# Side-chain swaps in a minibinder for Caldivirga MobB

The target is a molybdopterin-guanine dinucleotide biosynthesis protein B (MobB) domain-containing protein from unclassified Caldivirga.

Target sequence: MITIAFIGFRKSGKTTLIRELLHVVKGRVAVIKRIHDYGQEFDVRGKDTWVFSREGAEAVVGLAPDKTHILVNTPIELNRIINLISELAKPGYLIMEGFNEEVRDREDVIKVILPRSIGEVGELTKGIKPPFIIYCGFCGCRLDGCVNSISELINSVLSYAAING

Starting binder: MKYKIRASALRAATKGDEASRKAFIDALKRLADRIVERADSPDEKEAAAAAFENFIFFFEESLKNGKLTPEQLAEFLRRRFGVELVDDD

The predicted pose of the binder on its target:
């Protein structure tokens, strides 16, 4: 499993780049997103699953012919979620949006860093252990060592995964 | 493509000899220093230095573990940093 964390300030293009990656990557992909706000609604208001959750069920599972819906109303530790997702989906790729502090020292996680300008690169890379990739395709920076396209990003990810495998 | 490294140096580094690996990594470090010094601003220098630190880590680990072929390493040099491998003649 190749684990990739996308790191950058608000409006750096993390979500846009993840969407582009999902369109072109071959194989099974799981995504974990850091949510900072409390009280986010992840189910459809008025559905039976939503009602069960609001009435106090700690976990609700909807088993449909084509998908499984799982909602757990208790926070679960990140490594535990990674293990559960690995078993449930058996992904070749795990994509993490955010989690800067949890991944900064992990050599088994490829950090993709999205500066909004070249001036942010120093701050964003501060204290992050290799491997990391600086994605400059949105900031327009043509810096040597930056990755400027989704194709270059995929090639770099595969190269770093080979040294960590 | 601004910079050139001898293809024979890469071949020597990939044979597993530690002295040849260190020599190649030291050459990459000197190249990186020249590129960083030529950058137009302090912000560009800092960004280039970060990128090259990470790249040199990748190359050193790849040379030690032998998991990448010389052709893959050469492609990575060319695509990411504009480094061209040249024949000795």
């Amino acid at each position: 499993m190749i684990t990739i964390a996308f790191i950058g300030f608000r409006k750096s293009g993390k979500t846009t780049l993840i969407r582009e990656l999902l369109h072109v990557v071959k194989g099974r992909v799981a995504v974990i997103k850091r949510i900072h706000d409390y009280g986010q609604e992840f189910d459809v208001r008025g559905k039976d699953t939503w009602v069960f959750s609001r009435e106090g069920a700690e976990a609700v599972v909807g088993l449909a012919p084509d998908k499984t819906h799982i909602l757990v109303n208790t926070p679960i530790e990140l490594n535990r979620i990674i293990n559960l997702i690995s078993e449930l989906a058996k992904p070749g790729y795990l994509i993490m949006e955010g989690f800067n502090e949890e991944v900064r020292d992990r050599e088994d996680v490829i950090k993709v860093i999205l500066p909004r300008s070249i001036g942010e690169v120093g701050e964003l890379t501060k204290g992050i252990k290799p491997p990391f990739i600086i994605y400059c395709g949105f900031c327009g920076c043509r810096l040597d060592g930056c990755v400027n396209s989704i194709s270059e990003l995929i090639n770099s990810v595969l190269s770093y995964a080979a040294i960590n495998g | 493509m601004k910079y050139k490294i001898r293809a024979s140096a890469l071949r020597a580094a990939t044979k597993g000899d530690e002295a040849s690996r260190k020599a190649f990594i030291d050459a990459l470090k000197r190249l990186a220093d020249r590129i960083v010094e030529r950058a137009d601003s302090p912000d560009e220098k800092e960004a280039a230095a970060a990128a090259f630190e990470n790249f040199i880590f990748f190359f050193e680990e790849s040379l030690k573990n032998g998991k990448l072929t010389p052709e893959q390493l050469a492609e990575f040099l060319r695509r990411r940093f504009g480094v061209e491998l040249v024949d000795d003649d």

Every structure and outcome here comes from computational prediction, not from binding measurements.

## Trial 1: Glu46 to Tyr, Asn54 to Trp, Phe58 to Val

Problem. In the binder's third helix, Glu46 touches target Gly122, Asn54 hydrogen-bonds to target Phe132 and Tyr160, and Phe58 meets target Ser159, Tyr160 and Ile163. Is this variant a predicted upgrade or downgrade?

Solution. A downgrade, with no reliable binding geometry. Crowding at 54 or lost packing at 58 could contribute, but the swaps cannot be separated.

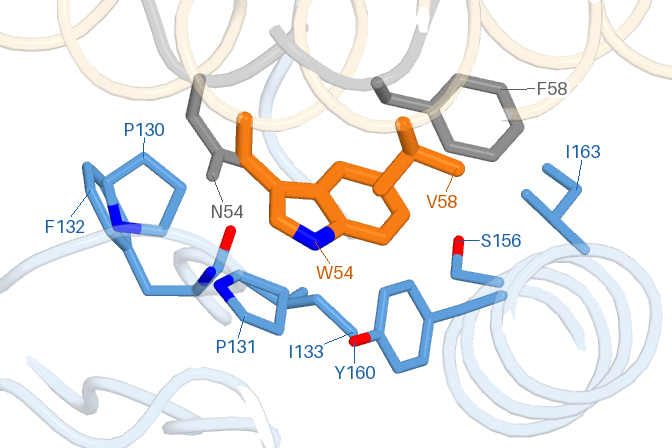
Asn54 to Trp and Phe58 to Val near target Phe132, Tyr160 and Ile163, with old side chains gray, new ones orange and target residues blue. Here and below, any dashes link polar atoms that lie close in one sampled model; a bond that most other predictions lack is treated as absent in the text.

## Trial 2: Arg80 to Thr

Problem. Binder Arg80, in the fourth helix, touches target Val147 and hydrogen-bonds to target Ser156 and, backbone to backbone, Gly145. Does the swap gain predicted affinity?

Solution. No, it reduces it, and the binder cannot be confidently placed. Threonine may offer too little packing surface here.

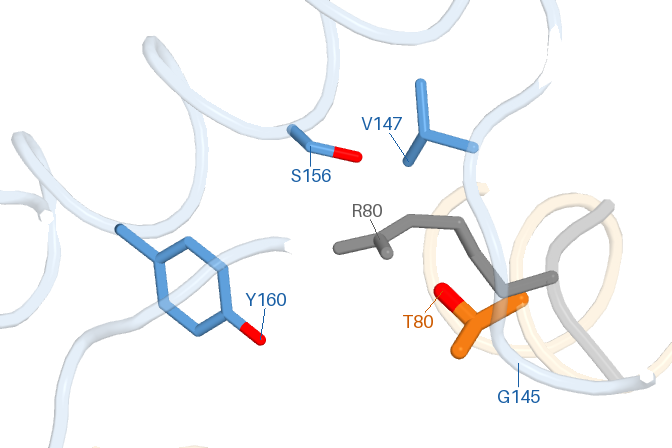
Arg80 to Thr near target Gly145, Val147 and Ser156.

## Trial 3: Asn54 to His, Glu61 to Gln

Problem. Binder Asn54 bonds to target Phe132 and Tyr160, while binder Glu61 grazes target Ile163. Does modelled binding weaken or strengthen?

Solution. It weakens, leaving no dependable complex. A ring at 54 again accompanies a loss, suggesting limited room, though Gln61 may contribute.

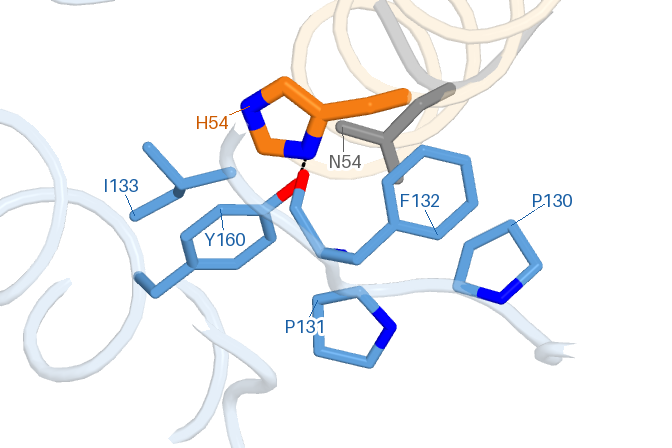
Asn54 to His near target Phe132 and Tyr160.

## Trial 4: Phe52 to Ser

Problem. Binder Phe52, in the third helix, rests against target Asp144. What is the expected binding outcome?

Solution. Likely much improved, and this becomes the current lead. Ser52 makes no lasting target contact, so the gain may come from removing a bulky, nonpolar ring beside a carboxylate that prefers water or hydrogen-bond donors.

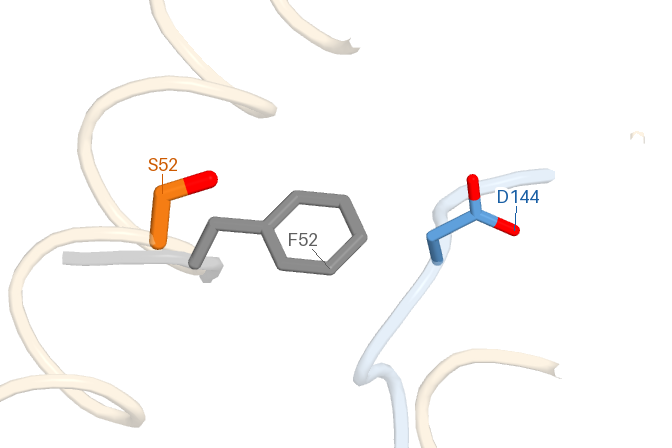
Phe52 to Ser beside target Asp144.

## Trial 5: Glu46 to Pro

Problem. Binder Glu46 lies against target Gly122. Is proline a predicted upgrade or downgrade?

Solution. A large downgrade, with no trustworthy placement. Proline lacks the backbone amide hydrogen and may distort the third helix.

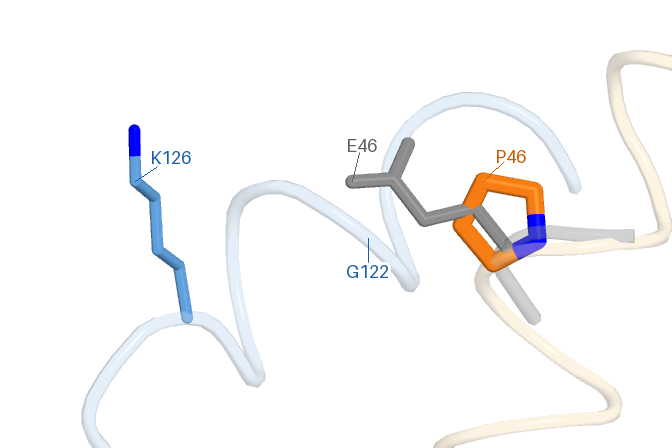
Glu46 to Pro near target Gly122 and Lys126.

## Trial 6: Ile35 to Thr

Problem. Binder Ile35, in the second helix, just brushes target Asp144. Does the swap gain predicted affinity?

Solution. No, it is about unchanged, and the current lead stays. Thr35 has no persistent contact, while binder Arg80 loses hydrogen bonds and meets target Asp144. The original touch probably contributes little.

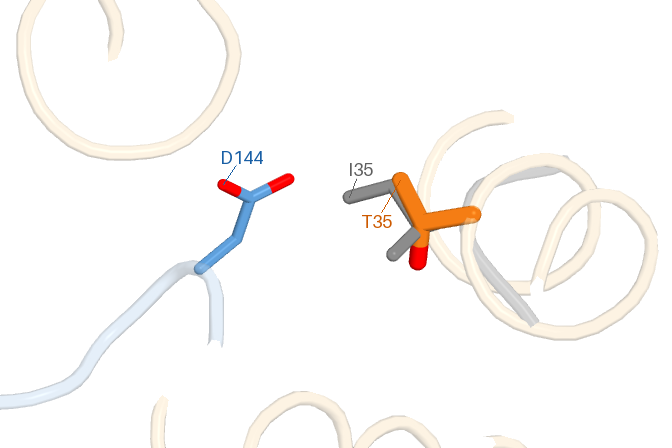
Ile35 to Thr beside target Asp144.

## Trial 7: Ala39 to Tyr, Phe57 to Tyr

Problem. Binder Ala39, in a loop, makes no regular target contact, and binder Phe57 sits on target Pro130 and Pro131. Does modelled binding weaken or strengthen?

Solution. It strengthens, and both swaps join the current lead. Tyr39 packs against target Leu143 and hydrogen-bonds to Asp144's backbone and side chain, while Tyr57 keeps both proline contacts. Tyr39's pairing of ring and hydroxyl plausibly helps, though neither swap is tested alone.

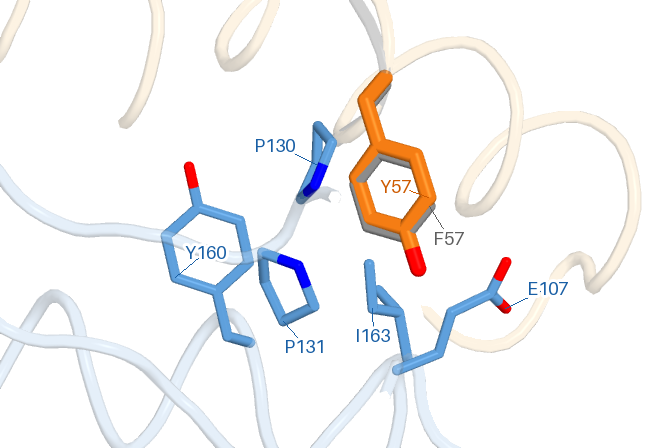
Phe57 to Tyr near target Pro130 and Pro131.

## Trial 8: Ala47 to Ser, Leu68 to Ile, Arg80 to Tyr

Problem. Binder Ala47 touches target Ile118, Val121 and Leu143, and binder loop residue Leu68 touches target Ile163. Binder Arg80 engages target Gly145, Val147, Glu152 and Ser156. What is the expected binding outcome?

Solution. Likely comparable, so nothing is kept. Ser47 hydrogen-bonds to the target helix's backbone, and Ile68 adds target Ser159. Tyr80 loses the Ser156 bond but keeps the backbone bond and covers target Gly145 through Val147. Gains and losses may cancel.

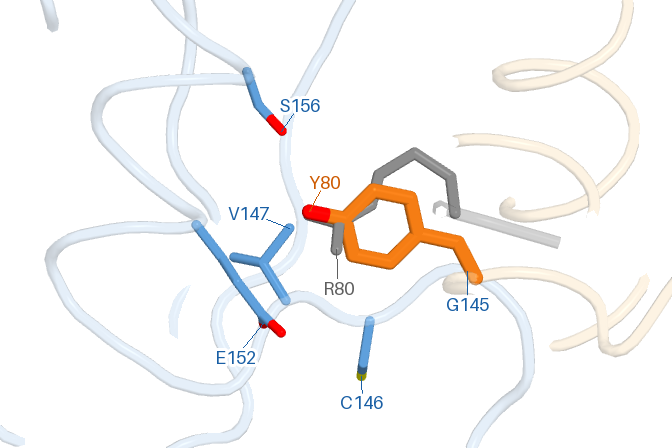
Arg80 to Tyr near target Gly145, Cys146 and Val147.

## Trial 9: Tyr3 to Phe, Ala47 to Leu, Ala48 to His

Problem. Binder Tyr3, in the first strand, skims target Asp144, and binder Ala48 skims target Leu143. Binder Ala47 meets target Ile118, Val121 and Leu143. Is this a predicted upgrade or downgrade?

Solution. A large downgrade. Phe3 makes no lasting contact, Leu47 adds target Ile134 and Cys146, and His48 bonds to target Asp144's backbone. However, the binder shifts and its Tyr39 loses contacts, suggesting that the added bulk displaces it.

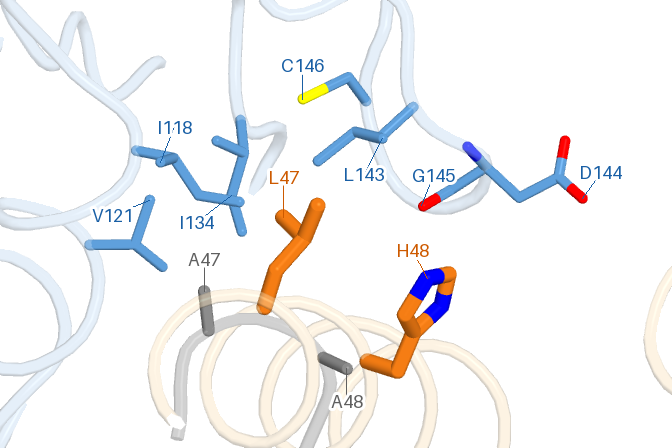
Ala47 to Leu and Ala48 to His near target Ile118, Val121, Leu143 and Asp144.

## Trial 10: Arg6 to Ser

Problem. Binder Arg6, in the first strand, has no sustained target contact. Does the swap gain predicted affinity?

Solution. No, it stays about level, probably because Ser6 also sits outside the interface. The swap is dropped.

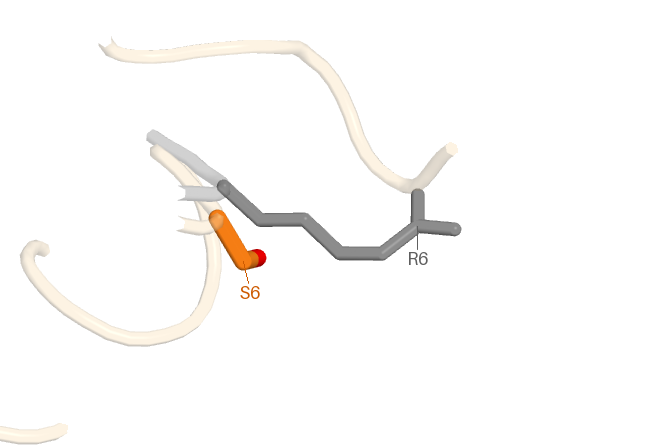
Arg6 to Ser, with no target residue close enough to draw.

## Trial 11: Glu37 to Ala

Problem. Binder Glu37, in the second helix, does not consistently touch the target. Does modelled binding weaken or strengthen?

Solution. Neither; it holds steady, and the current lead stays. Ala37 gains no contact, so this charge appears dispensable.

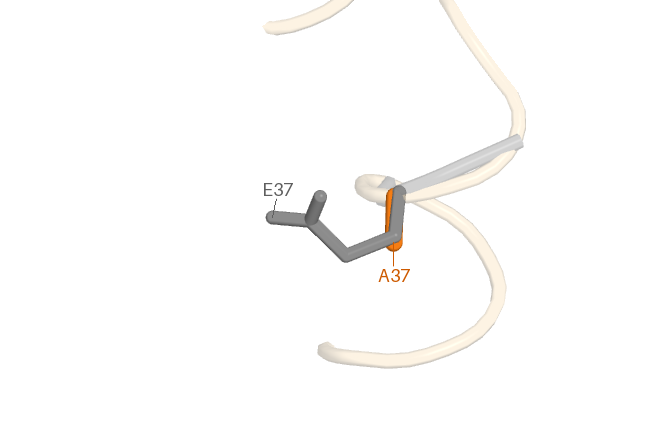
Glu37 to Ala, with no target residue nearby.

## Trial 12: Asn54 to Gly, Ser62 to Ala, Asn65 to Ser

Problem. Binder Asn54 bonds to target Phe132 and Tyr160. Farther along that helix, Ser62 grazes target Ile163 and Asn65 bonds to its backbone. What is the expected binding outcome?

Solution. Likely improved, and all three enter the current lead. The hydrogen bonds vanish: Gly54 only brushes target Phe132, Ala62 still grazes Ile163, and Ser65 packs against it. Binder Ala51 gains target Ile134 and Gly145, and binder Glu53 gains Phe132, although Ala47 and Ala50 lose contacts. Smaller side chains may let the helix reseat, but no single swap can be credited.

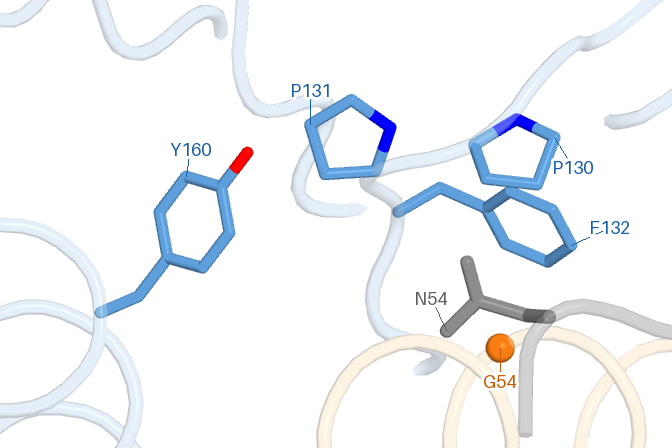
Asn54 to Gly near target Phe132 and Tyr160.

## Trial 13: Ala51 to Tyr

Problem. Binder Ala51 nestles against target Ile134, Gly145 and Cys146. Is tyrosine a predicted upgrade or downgrade?

Solution. A large downgrade. Tyr51 trades target Gly145 for Leu143, and binder Arg80 loses target Val147. The space probably suits a methyl group better than a ring.

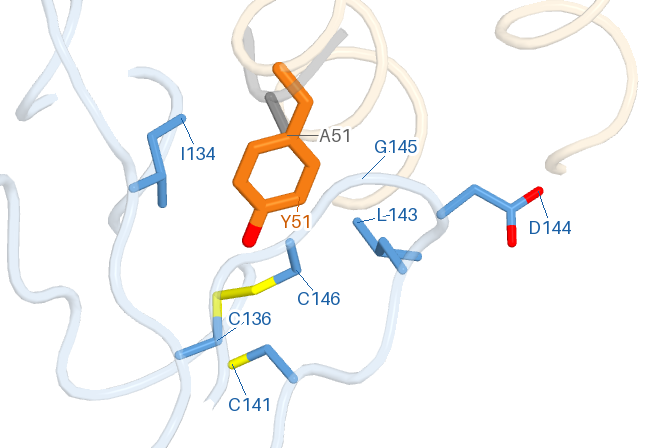
Ala51 to Tyr near target Ile134, Leu143 and Cys146.

## Trial 14: Arg80 to Ile

Problem. Binder Arg80 now bonds to target Gly145, Cys146 and Ser156, touches Val147 and forms a salt bridge with Glu152. Does the swap gain predicted affinity?

Solution. No, it is about unchanged, and arginine stays. Ile80 keeps the backbone bond and packs against target Gly145, Val147 and Glu152, while binder Arg79 takes over the salt bridge. Nonpolar packing may compensate better than threonine's, though that trial used an earlier design.

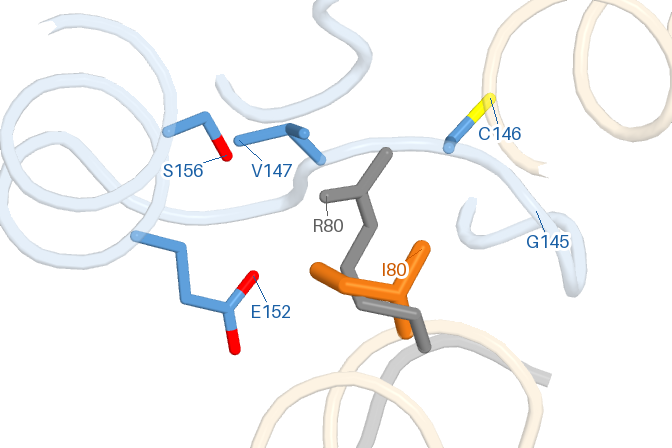
Arg80 to Ile near target Gly145, Val147 and Glu152.

## Trial 15: Ala51 to Ile, Arg80 to Lys

Problem. Binder Ala51 faces target Ile134, Gly145 and Cys146, and binder Arg80 spans target Gly145 to Ser156. Does modelled binding weaken or strengthen?

Solution. It weakens sharply. Ile51 adds target Leu143, but Lys80 retains only the backbone bond to Gly145. Crowding at 51, lost contacts at 80, or both could be responsible.

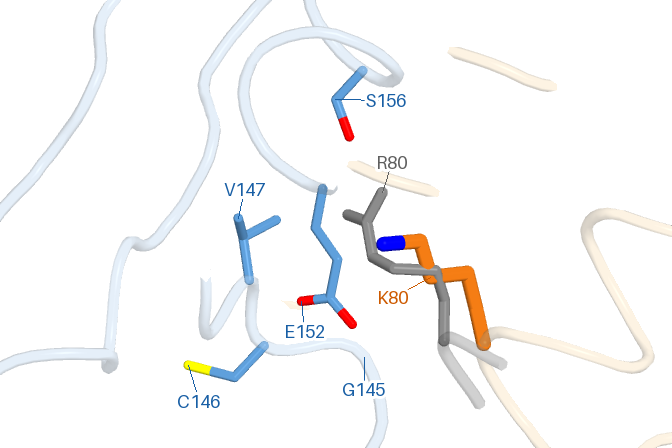
Arg80 to Lys near target Gly145, Glu152 and Ser156.

## Trial 16: Ala47 to Arg, Phe58 to Gln, Arg80 to Glu

Problem. Binder Ala47 touches target Val121, binder Phe58 covers target Pro131 through Ile133 and Tyr160, and binder Arg80 pairs with target Glu152. What is the expected binding outcome?

Solution. Likely severely impaired, with no credible docked arrangement. Bulk at 47, a lost ring at 58 and repulsion between Glu80 and target Glu152 are all possible causes.

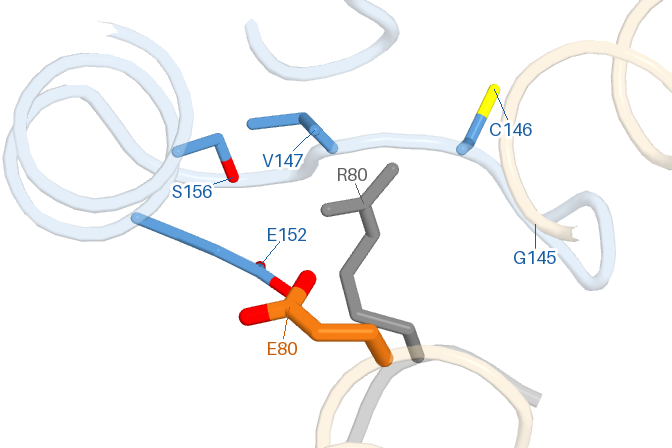
Arg80 to Glu, overlaid on the earlier design's pose, near target Val147, Glu152 and Ser156.

## Trial 17: Ala50 to Ile

Problem. Binder Ala50, in the third helix, only just reaches target Val121, Thr125, Phe132 and Ile134. Is isoleucine a predicted upgrade or downgrade?

Solution. An upgrade, and it joins the current lead. Ile50 packs against all of them, probably filling a largely hydrophobic hollow that alanine leaves open.

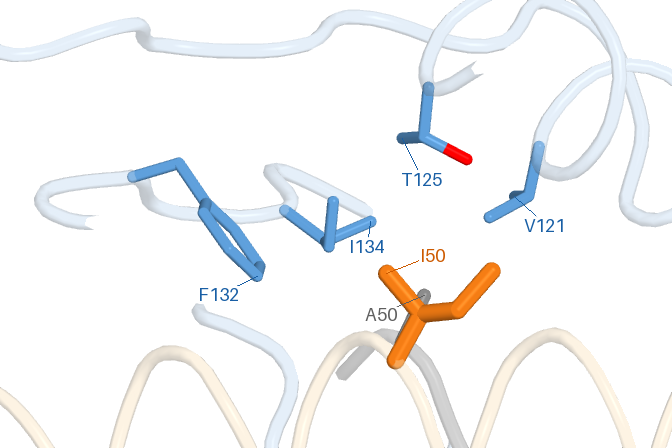
Ala50 to Ile among target Val121, Thr125, Phe132 and Ile134.

## Trial 18: Ile35 to Leu, Phe55 to Ser

Problem. Binder Ile35 leans on target Asp144, and binder Phe55 skims target Gly145. Does the pair gain predicted affinity?

Solution. No, it is about unchanged, and neither swap is kept. Leu35 preserves its contact and Ser55 bonds to target Gly145's backbone. Binder Phe58 moves from target Ser159 and Ile163 to Pro131 and Phe132, so the result may be an even exchange.

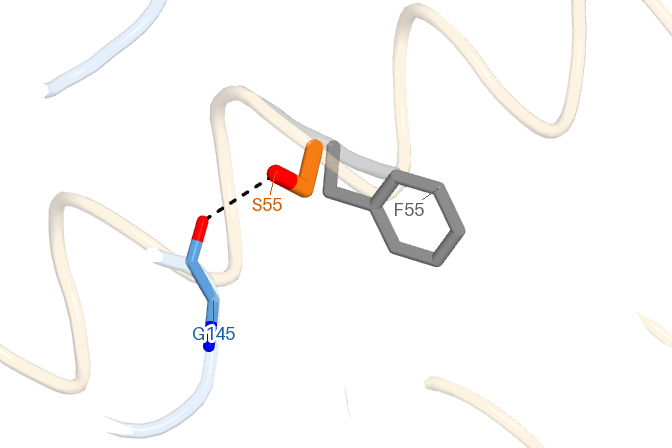
Phe55 to Ser beside target Gly145.

## The resulting design

The best design comes from trial 17 and carries Tyr39, Ile50, Ser52, Gly54, Tyr57, Ala62 and Ser65. It is predicted to bind far better than the start, with a confidently modelled interface.

Final binder: MKYKIRASALRAATKGDEASRKAFIDALKRLADRIVERYDSPDEKEAAAIASEGFIYFFEEALKSGKLTPEQLAEFLRRRFGVELVDDD

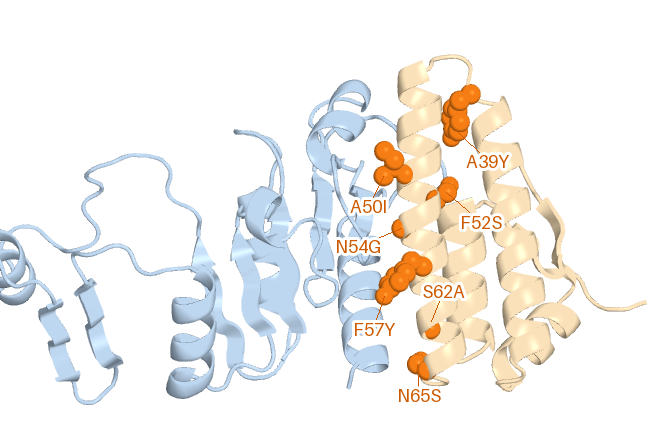
The final complex, with the target pale blue, the binder pale orange and side chains that differ from the start as orange spheres.

## What this target wants

The predictions favor a closely seated third helix in the binder. Position 50 suits a branched hydrophobe against target Val121, Thr125, Phe132 and Ile134, whereas 47, 51 and 54 appear to need small residues. The best design keeps aromatics at 57, on target Pro130 and Pro131, and at 58, on target Ser159, Tyr160 and Ile163.

Around target Leu143 and Asp144, the predictions favor serine over phenylalanine at binder position 52, and probably tyrosine at 39. Binder position 80 bonds to target Gly145 through its backbone and seems to need side-chain contact with Val147 as well, which arginine, isoleucine and tyrosine all supply.

The clearest swaps to avoid in the binder are proline at 46, tyrosine at 51 and threonine at 80. Bulk at 47 or 54, loss of the ring at 58, and lysine or glutamate at 80 are also suspect, though seen only in combinations. Added contacts alone do not ensure better predicted binding.